# Fitting a nanobody to an NfeD-like domain

A glutamate sits on one strand of our target, an NfeD-like C-terminal domain-containing protein, its negative charge flanked by greasy neighbors. We follow a nanobody, one variant at a time, as it is mutated against this surface. Every structure here is predicted, and every verdict on binding is computed from those structures rather than measured.

The target: MSEQTPVGRTGLVTTTIPVGGMGEVRVAIAGGTSTYGAYGVDRTVPVPTGTRVGVVELFPPRTIVVAPVDLTPRD

The starting nanobody: QVQLQESGGGLVQPGGSLRLSCAASGDIDSIRVVGWYRQSPGKQRELVATINISGNTFHVYSVKGRFTISRENAKNAWYLQMNSLKPEDTGVYYCHARLRGLRSSWGQGTQVTVSS

Co-folded model of the target and the binder:
Amino acid sequence: MSEQTPVGRTGLVTTTIPVGGMGEVRVAIAGGTSTYGAYGVDRTVPVPTGTRVGVVELFPPRTIVVAPVDLTPRD
Amino acid sequence: QVQLQESGGGLVQPGGSLRLSCAASGDIDSIRVVGWYRQSPGKQRELVATINISGNTFHVYSVKGRFTISRENAKNAWYLQMNSLKPEDTGVYYCHARLRGLRSSWGQGTQVTVSS
Repeated sequence: MSEQTPVGRTGLVTTTIPVGGMGEVRVAIAGGTSTYGAYGVDRTVPVPTGTRVGVVELFPPRTIVVAPVDLTPRD
Repeated sequence: QVQLQESGGGLVQPGGSLRLSCAASGDIDSIRVVGWYRQSPGKQRELVATINISGNTFHVYSVKGRFTISRENAKNAWYLQMNSLKPEDTGVYYCHARLRGLRSSWGQGTQVTVSS
């Protein structure tokens, strides 16, 4: 049974994605949530816990690449 | 390998529009995600928008509703349509391609200046 794809969905960073490394992102899938290991699209900057992100890529089975898209405005 | 070349930058008045283009050459089949980034003077480079090979797009809050990333269907090109430009949008805009295996390629950048 194949899982629904997280690609194209949004999620929440639950463990900071460090520079050059992996954090964790929670994504709502199939009426529940799943947690994925996550890299940022730009691996030269960290993505802190609490950042809203979009899932742009999946490395099966449970690793994703995310973009920080629903940031709180600073202005 | 993949090479990226941006074009379309320039000087515009607030409220104006620009369309940036990013042309890719080389191993195009390795491209998985294309994004536009910008760097304002004295600041770190920041994400603006992304598009993946399935056509899913994401835009950061500060540009949502004003900027649109898109892909040319028959070409190895991506665009950033920028409407309702503000002085804070001033900066160098870079095309970025995330490639197979977490590799990436950056363009050289194109200057966008929004001045009153």

Numbering runs sequentially along each chain, without an antibody scheme. Every mutation is in the nanobody, and each variant is built on and compared with the best design so far.

## The strand around the target's Glu57

Q: Do aspartate 29 to serine, serine 54 to arginine and arginine 98 to leucine together raise affinity?

A: Yes, predicted affinity improves, and all three carry forward. In CDR3, Arg98 forms a salt bridge with the target's Glu57, whereas Leu98 rests against the target's Val65. The nanobody repositions, and its Arg45 pairs with the target's Asp42. Positions 29 and 54 make no lasting contact before or after. Nonpolar packing may suit position 98, but the mutations share the credit.

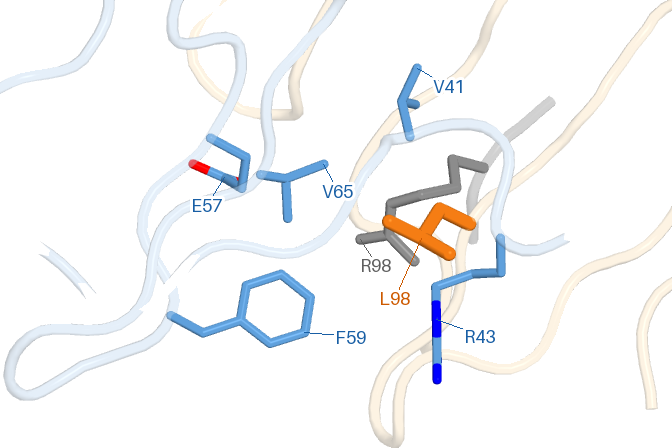
Arginine 98 to leucine near the target's Glu57 and Val65, with the old side chain gray, the new one orange and target residues blue. Each close-up shows one of several predicted models, with close polar atoms joined by dashes; some don't hold up in repeat predictions, and the text doesn't count them.

Q: Would isoleucine 53 to serine plus arginine 103 to alanine be a gain or a loss?

A: A predicted gain, and both stay. Either residue at CDR2 position 53 only grazes the target's Glu57, and position 103 has no stable contact. The nanobody's Leu98 now also meets the target's Arg43, but other contacts vanish, leaving the cause unclear.

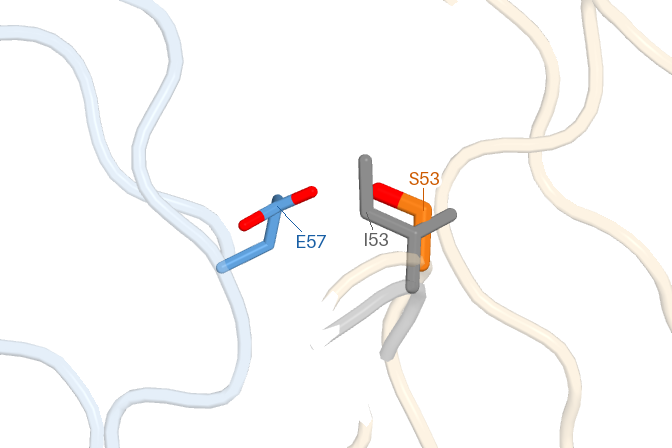
Isoleucine 53 to serine beside the target's Glu57.

Q: Arginine 32 to aspartate, leucine 99 to glutamate and leucine 102 to proline: keep or toss?

A: Toss; modelled binding worsens. In CDR1, Arg32 offers a salt bridge to the target's Glu57, a hydrogen bond to its Leu58 backbone and contact with its Phe59. Asp32 instead puts negative charge beside Glu57. In CDR3, Glu99 loses a faint touch on the target's Phe59, and Pro102 gives up the target's Tyr39 and Phe59. Repulsion and lost packing could both contribute.

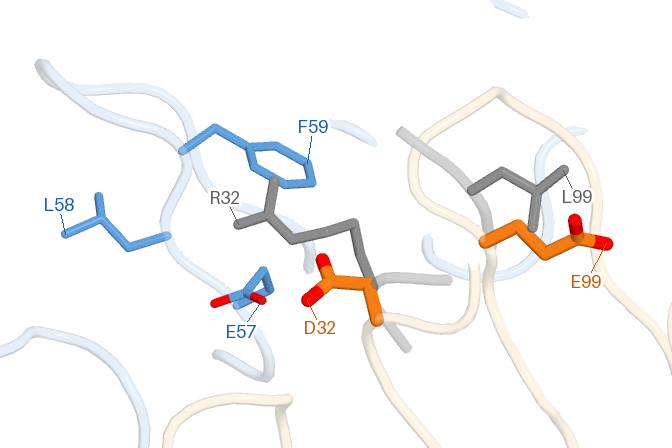
Arginine 32 to aspartate and leucine 99 to glutamate, with the target's Glu57, Leu58 and Phe59.

Q: Can asparagine 52 to methionine be regarded as beneficial?

A: No, it is predicted to be detrimental. In CDR2, Asn52 hydrogen-bonds to the target's Glu57 and the backbone of its Val56. Methionine has no amide to do that job and meets the target's Val7 as the nanobody moves. This spot seems to need a compact polar group.

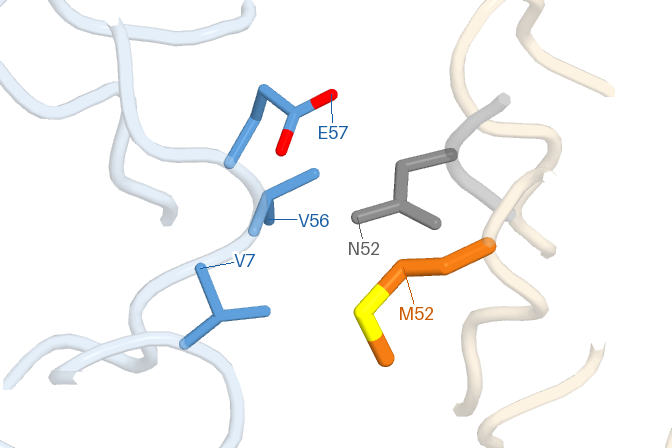
Asparagine 52 to methionine among the target's Val7, Val56 and Glu57.

Q: Is valine 33 to leucine a gain-of-affinity mutation?

A: No, it reduces predicted affinity. Val33, in CDR1, lies against the target's Val56 and Glu57, and leucine retains only Val56. The nanobody's Asn52 also loses its bond to the target's backbone, suggesting that the longer side chain disturbs a close fit.

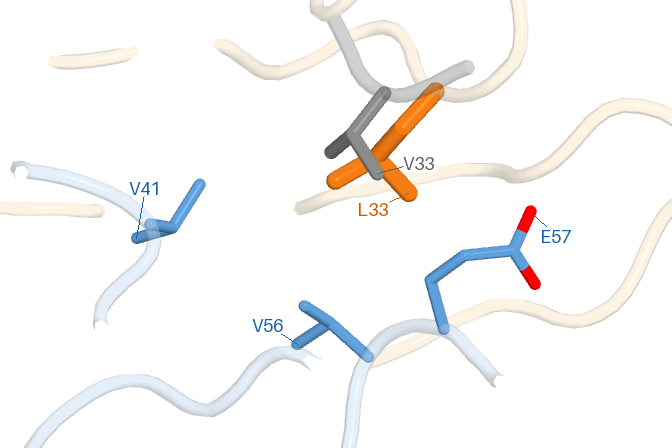
Valine 33 to leucine near the target's Val41, Val56 and Glu57.

Q: Would asparagine 52 to tyrosine be a gain or a loss?

A: A large predicted loss. The model cannot place this nanobody reliably, so there are no new contacts to read. A bulky ring probably cannot reproduce asparagine's short-range hydrogen bonds to the target's strand.

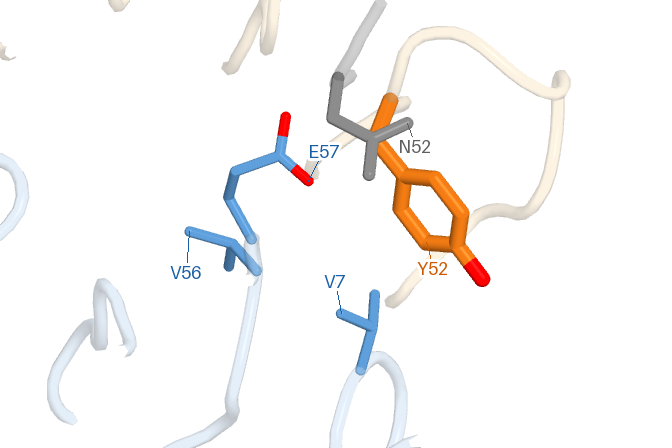
Asparagine 52 to tyrosine, with the target's Val7, Val56 and Glu57.

## CDR3, CDR2 and the strands they face

Q: Leucine 98 to valine: keep or toss?

A: Toss; computed binding weakens. Leu98 nestles against the target's Arg43 and Val65, while the shorter valine only brushes its Val41, Phe59 and Val65. The nanobody settles differently, and its Asn52 loses the bond to the target's backbone. Reach seems to matter as well as greasiness.

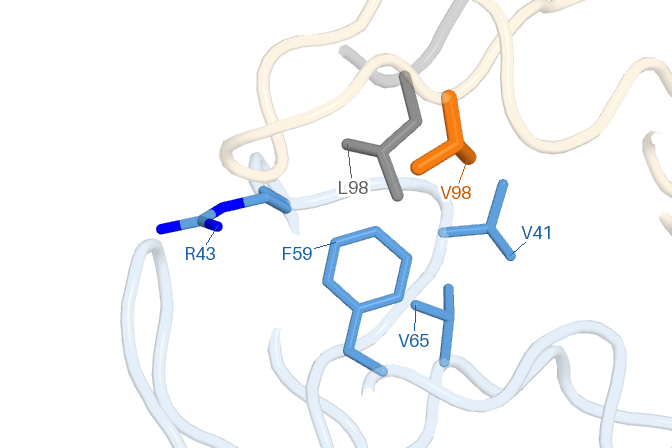
Leucine 98 to valine amid the target's Val41, Arg43, Phe59 and Val65.

Q: Can glycine 101 to threonine be regarded as beneficial?

A: Yes, the prediction improves, and Thr101 joins the best design so far. Neither residue holds a contact with the target, so the interface offers no explanation. Replacing flexible glycine might steady CDR3, but that is conjecture.

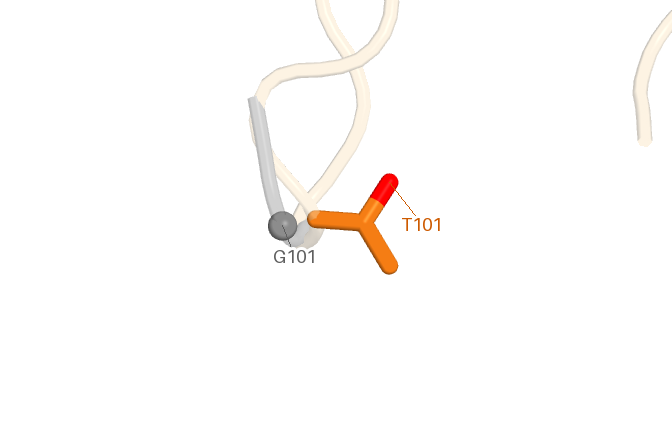
Glycine 101 to threonine, with no target residue close enough to draw.

Q: Does arginine 54 to histidine raise affinity?

A: No, predicted affinity is about the same, so Arg54 stays. Neither side chain engages the target consistently, which may be why size and charge matter little at this CDR2 position.

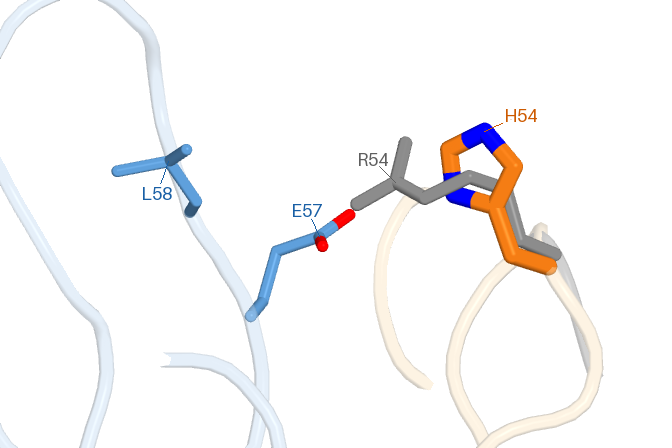
Arginine 54 to histidine, with the target's Glu57 and Leu58.

Q: Would arginine 54 to lysine, phenylalanine 58 to tyrosine and leucine 99 to phenylalanine be a gain or a loss?

A: Neither, by prediction, and none is adopted. In CDR2, Phe58 covers the target's Gly54, Val56, Ala67 and Val69. Tyrosine retains Val56 and Ala67 and adds a hydrogen bond to the target's Pro68 backbone, perhaps an even trade. Position 54 remains uninvolved, and position 99 still just skims the target's Phe59.

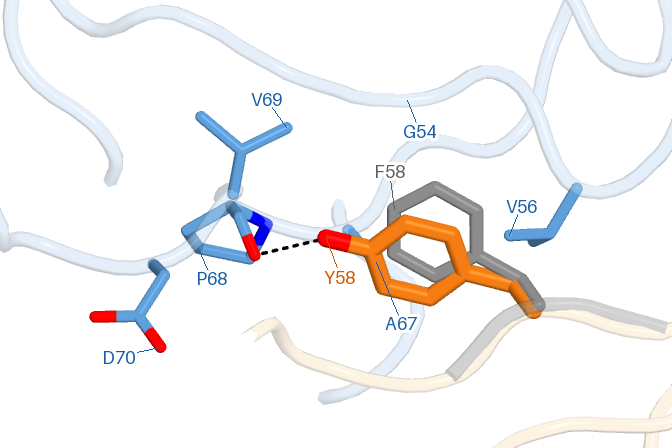
Phenylalanine 58 to tyrosine over the target's Val56, Ala67, Pro68 and Val69.

Q: Arginine 32 to leucine, asparagine 52 to histidine and phenylalanine 58 to valine: keep or toss?

A: Toss; predicted binding falls sharply. Leu32 keeps arginine's contact with the target's Phe59 and adds its Glu57. His52 still hydrogen-bonds to that glutamate but misses the target's Val56 backbone. Val58 loses the nonpolar patch altogether, and the nanobody reorients. The changes at 52 and 58 are plausible culprits, though neither is isolated.

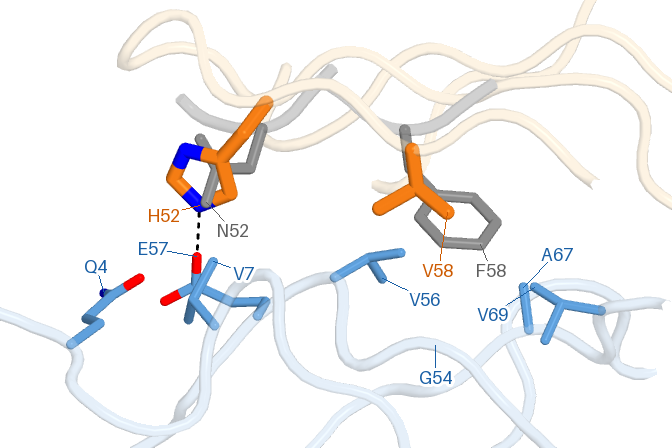
Asparagine 52 to histidine and phenylalanine 58 to valine, with the target's Val56, Glu57, Ala67 and Val69.

## Around the target's Arg43 loop

Q: Can serine 104 to tyrosine be regarded as beneficial?

A: Yes, it benefits modelled binding and is carried forward. Ser104, in CDR3, hardly reaches the target's Arg43, whereas tyrosine lies against both Arg43 and Thr44. Aromatic rings make good partners for arginine, and the broader contact likely explains the gain.

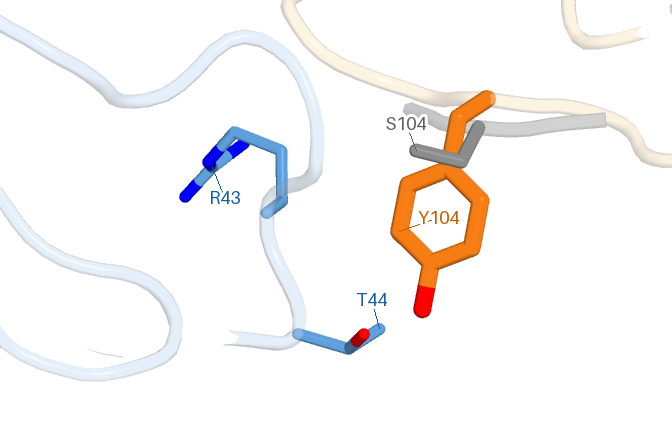
Serine 104 to tyrosine beside the target's Arg43 and Thr44.

Q: With Thr101 and Tyr104 in place, is leucine 98 to valine a gain-of-affinity mutation?

A: No, predicted affinity drops steeply. Valine contacts the target's Val41 but surrenders its Arg43 and Val65. Valine has now fared worse in two backgrounds, strengthening the case that leucine's length matters.

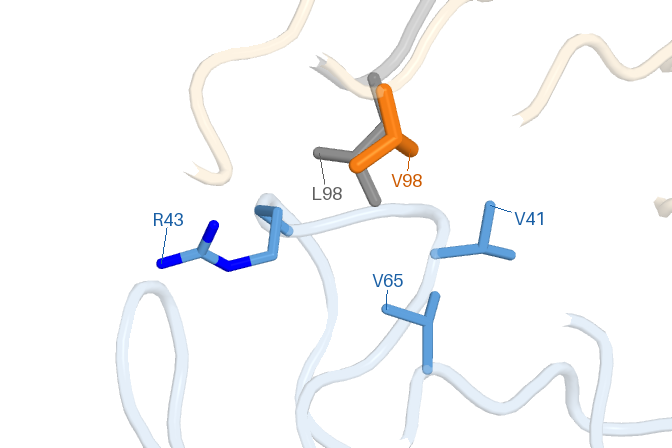
Leucine 98 to valine, with the target's Val41, Arg43 and Val65.

Q: Would leucine 102 to phenylalanine be a gain or a loss?

A: A predicted loss. Leu102 sits against the target's Tyr39 and Phe59, and its backbone hydrogen-bonds to the target's Arg43. Phenylalanine preserves all this and adds packing with Arg43, while the nanobody's Phe58 loses the target's Val69. The contacts do not clearly explain the decline, though the ring may fit less comfortably.

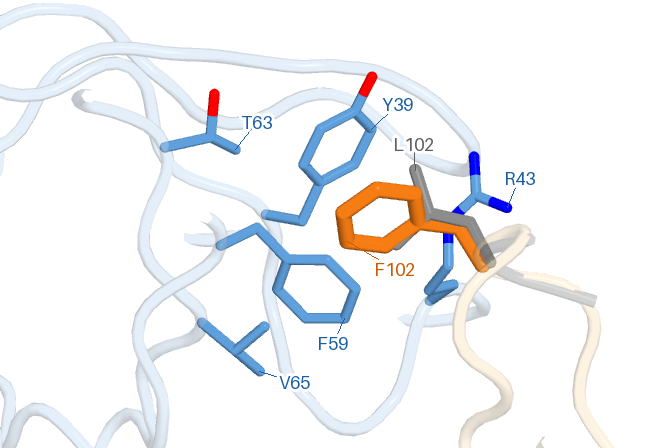
Leucine 102 to phenylalanine among the target's Tyr39, Arg43 and Phe59.

## The patch at the target's Val56 and Ala67

Q: Phenylalanine 58 to alanine, arginine 100 to glycine and tyrosine 104 to aspartate: keep or toss?

A: Toss; computed binding is far worse. Ala58 keeps the target's Val69 but loses its Val56 and Ala67. Asp104 leaves the target's Thr44 and only grazes its Arg43, despite their opposite charges. Position 100 is marginal to the target's Phe59 either way. Removing both rings probably costs too much contact surface.

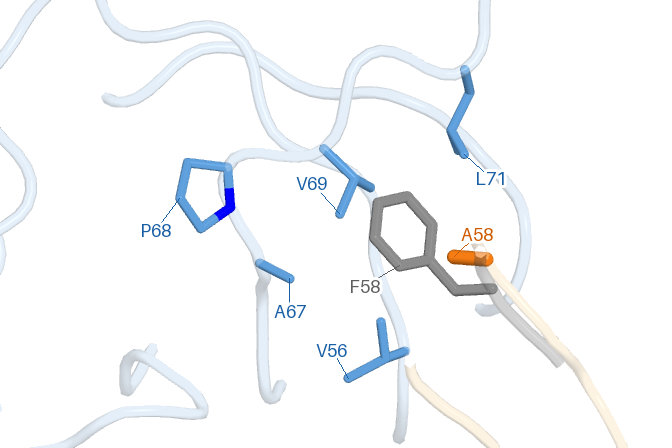
Phenylalanine 58 to alanine, with the target's Val56, Ala67 and Val69.

Q: Can threonine 50 to methionine with leucine 102 to aspartate be regarded as beneficial?

A: No, the pair is predicted to be strongly detrimental. In CDR2, Thr50 lightly touches the target's Val41 and Val56, while methionine presses against both, plus its Ala67 and Leu71. Asp102 forms a salt bridge with the target's Arg43 but abandons its Tyr39 and Phe59, and the nanobody moves. Lost packing at 102 or crowding at 50 could be responsible.

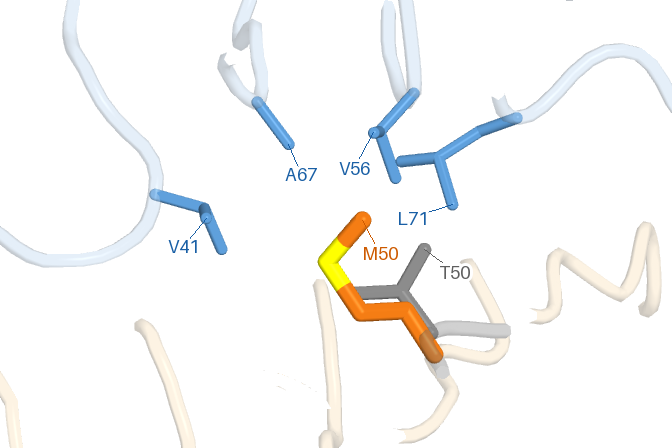
Threonine 50 to methionine near the target's Val41, Val56, Ala67 and Leu71.

Q: Do phenylalanine 58 to leucine, leucine 98 to asparagine and leucine 102 to glycine raise affinity?

A: No, predicted affinity is far lower, and no trustworthy arrangement emerges. The original residues cover the target's Val56, Ala67, Val69, Val65, Tyr39 and Phe59. Smaller or polar replacements likely remove too much nonpolar contact at once.

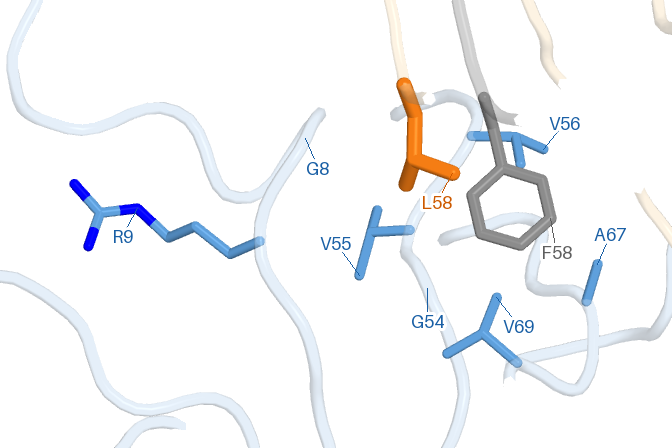
Phenylalanine 58 to leucine, with the target's Val56, Ala67 and Val69.

## What this target wants

The best design overall is the variant that introduced Tyr104, which also carries Ser29, Ser53, Arg54, Leu98, Thr101 and Ala103. It is predicted to bind far better than the start, with a confidently modelled interface.

Its sequence: QVQLQESGGGLVQPGGSLRLSCAASGDISSIRVVGWYRQSPGKQRELVATINSRGNTFHVYSVKGRFTISRENAKNAWYLQMNSLKPEDTGVYYCHALLRTLAYSWGQGTQVTVSS

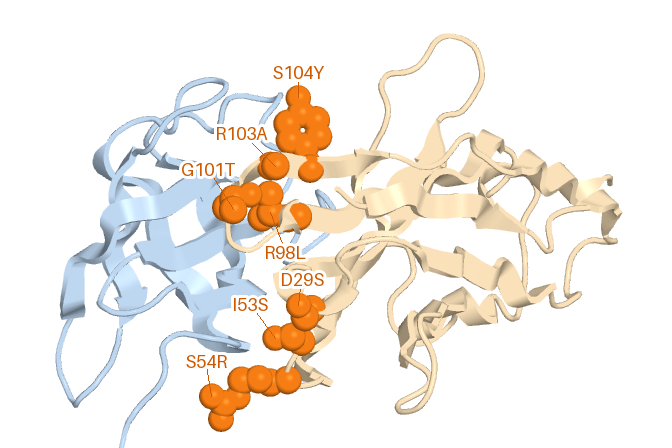
The whole final complex, with the target pale blue, the nanobody pale orange and side chains that differ from the start as orange spheres.

The predictions favor a compact fit along the target's Val56 and Glu57, with valine at nanobody position 33 and asparagine's hydrogen bonds at 52. They favor an aromatic ring at 58 over the target's Val56, Ala67 and Val69, although that evidence comes from combined mutations. In CDR3, they favor leucine at 98 reaching the target's Val65 and Arg43, leucine at 102 against its Tyr39 and Phe59, and tyrosine at 104 along its Arg43 and Thr44. Threonine at 101 helps for unclear reasons, and position 54 tolerates change.

They disfavor larger residues at 33, 52 and 102, and a shorter one at 98. Variants with aspartate at 32, 102 or 104 also fare worse, though always alongside other mutations. Despite the charges on this surface, the predictions mostly favor well-sized nonpolar and aromatic side chains around one precise polar anchor.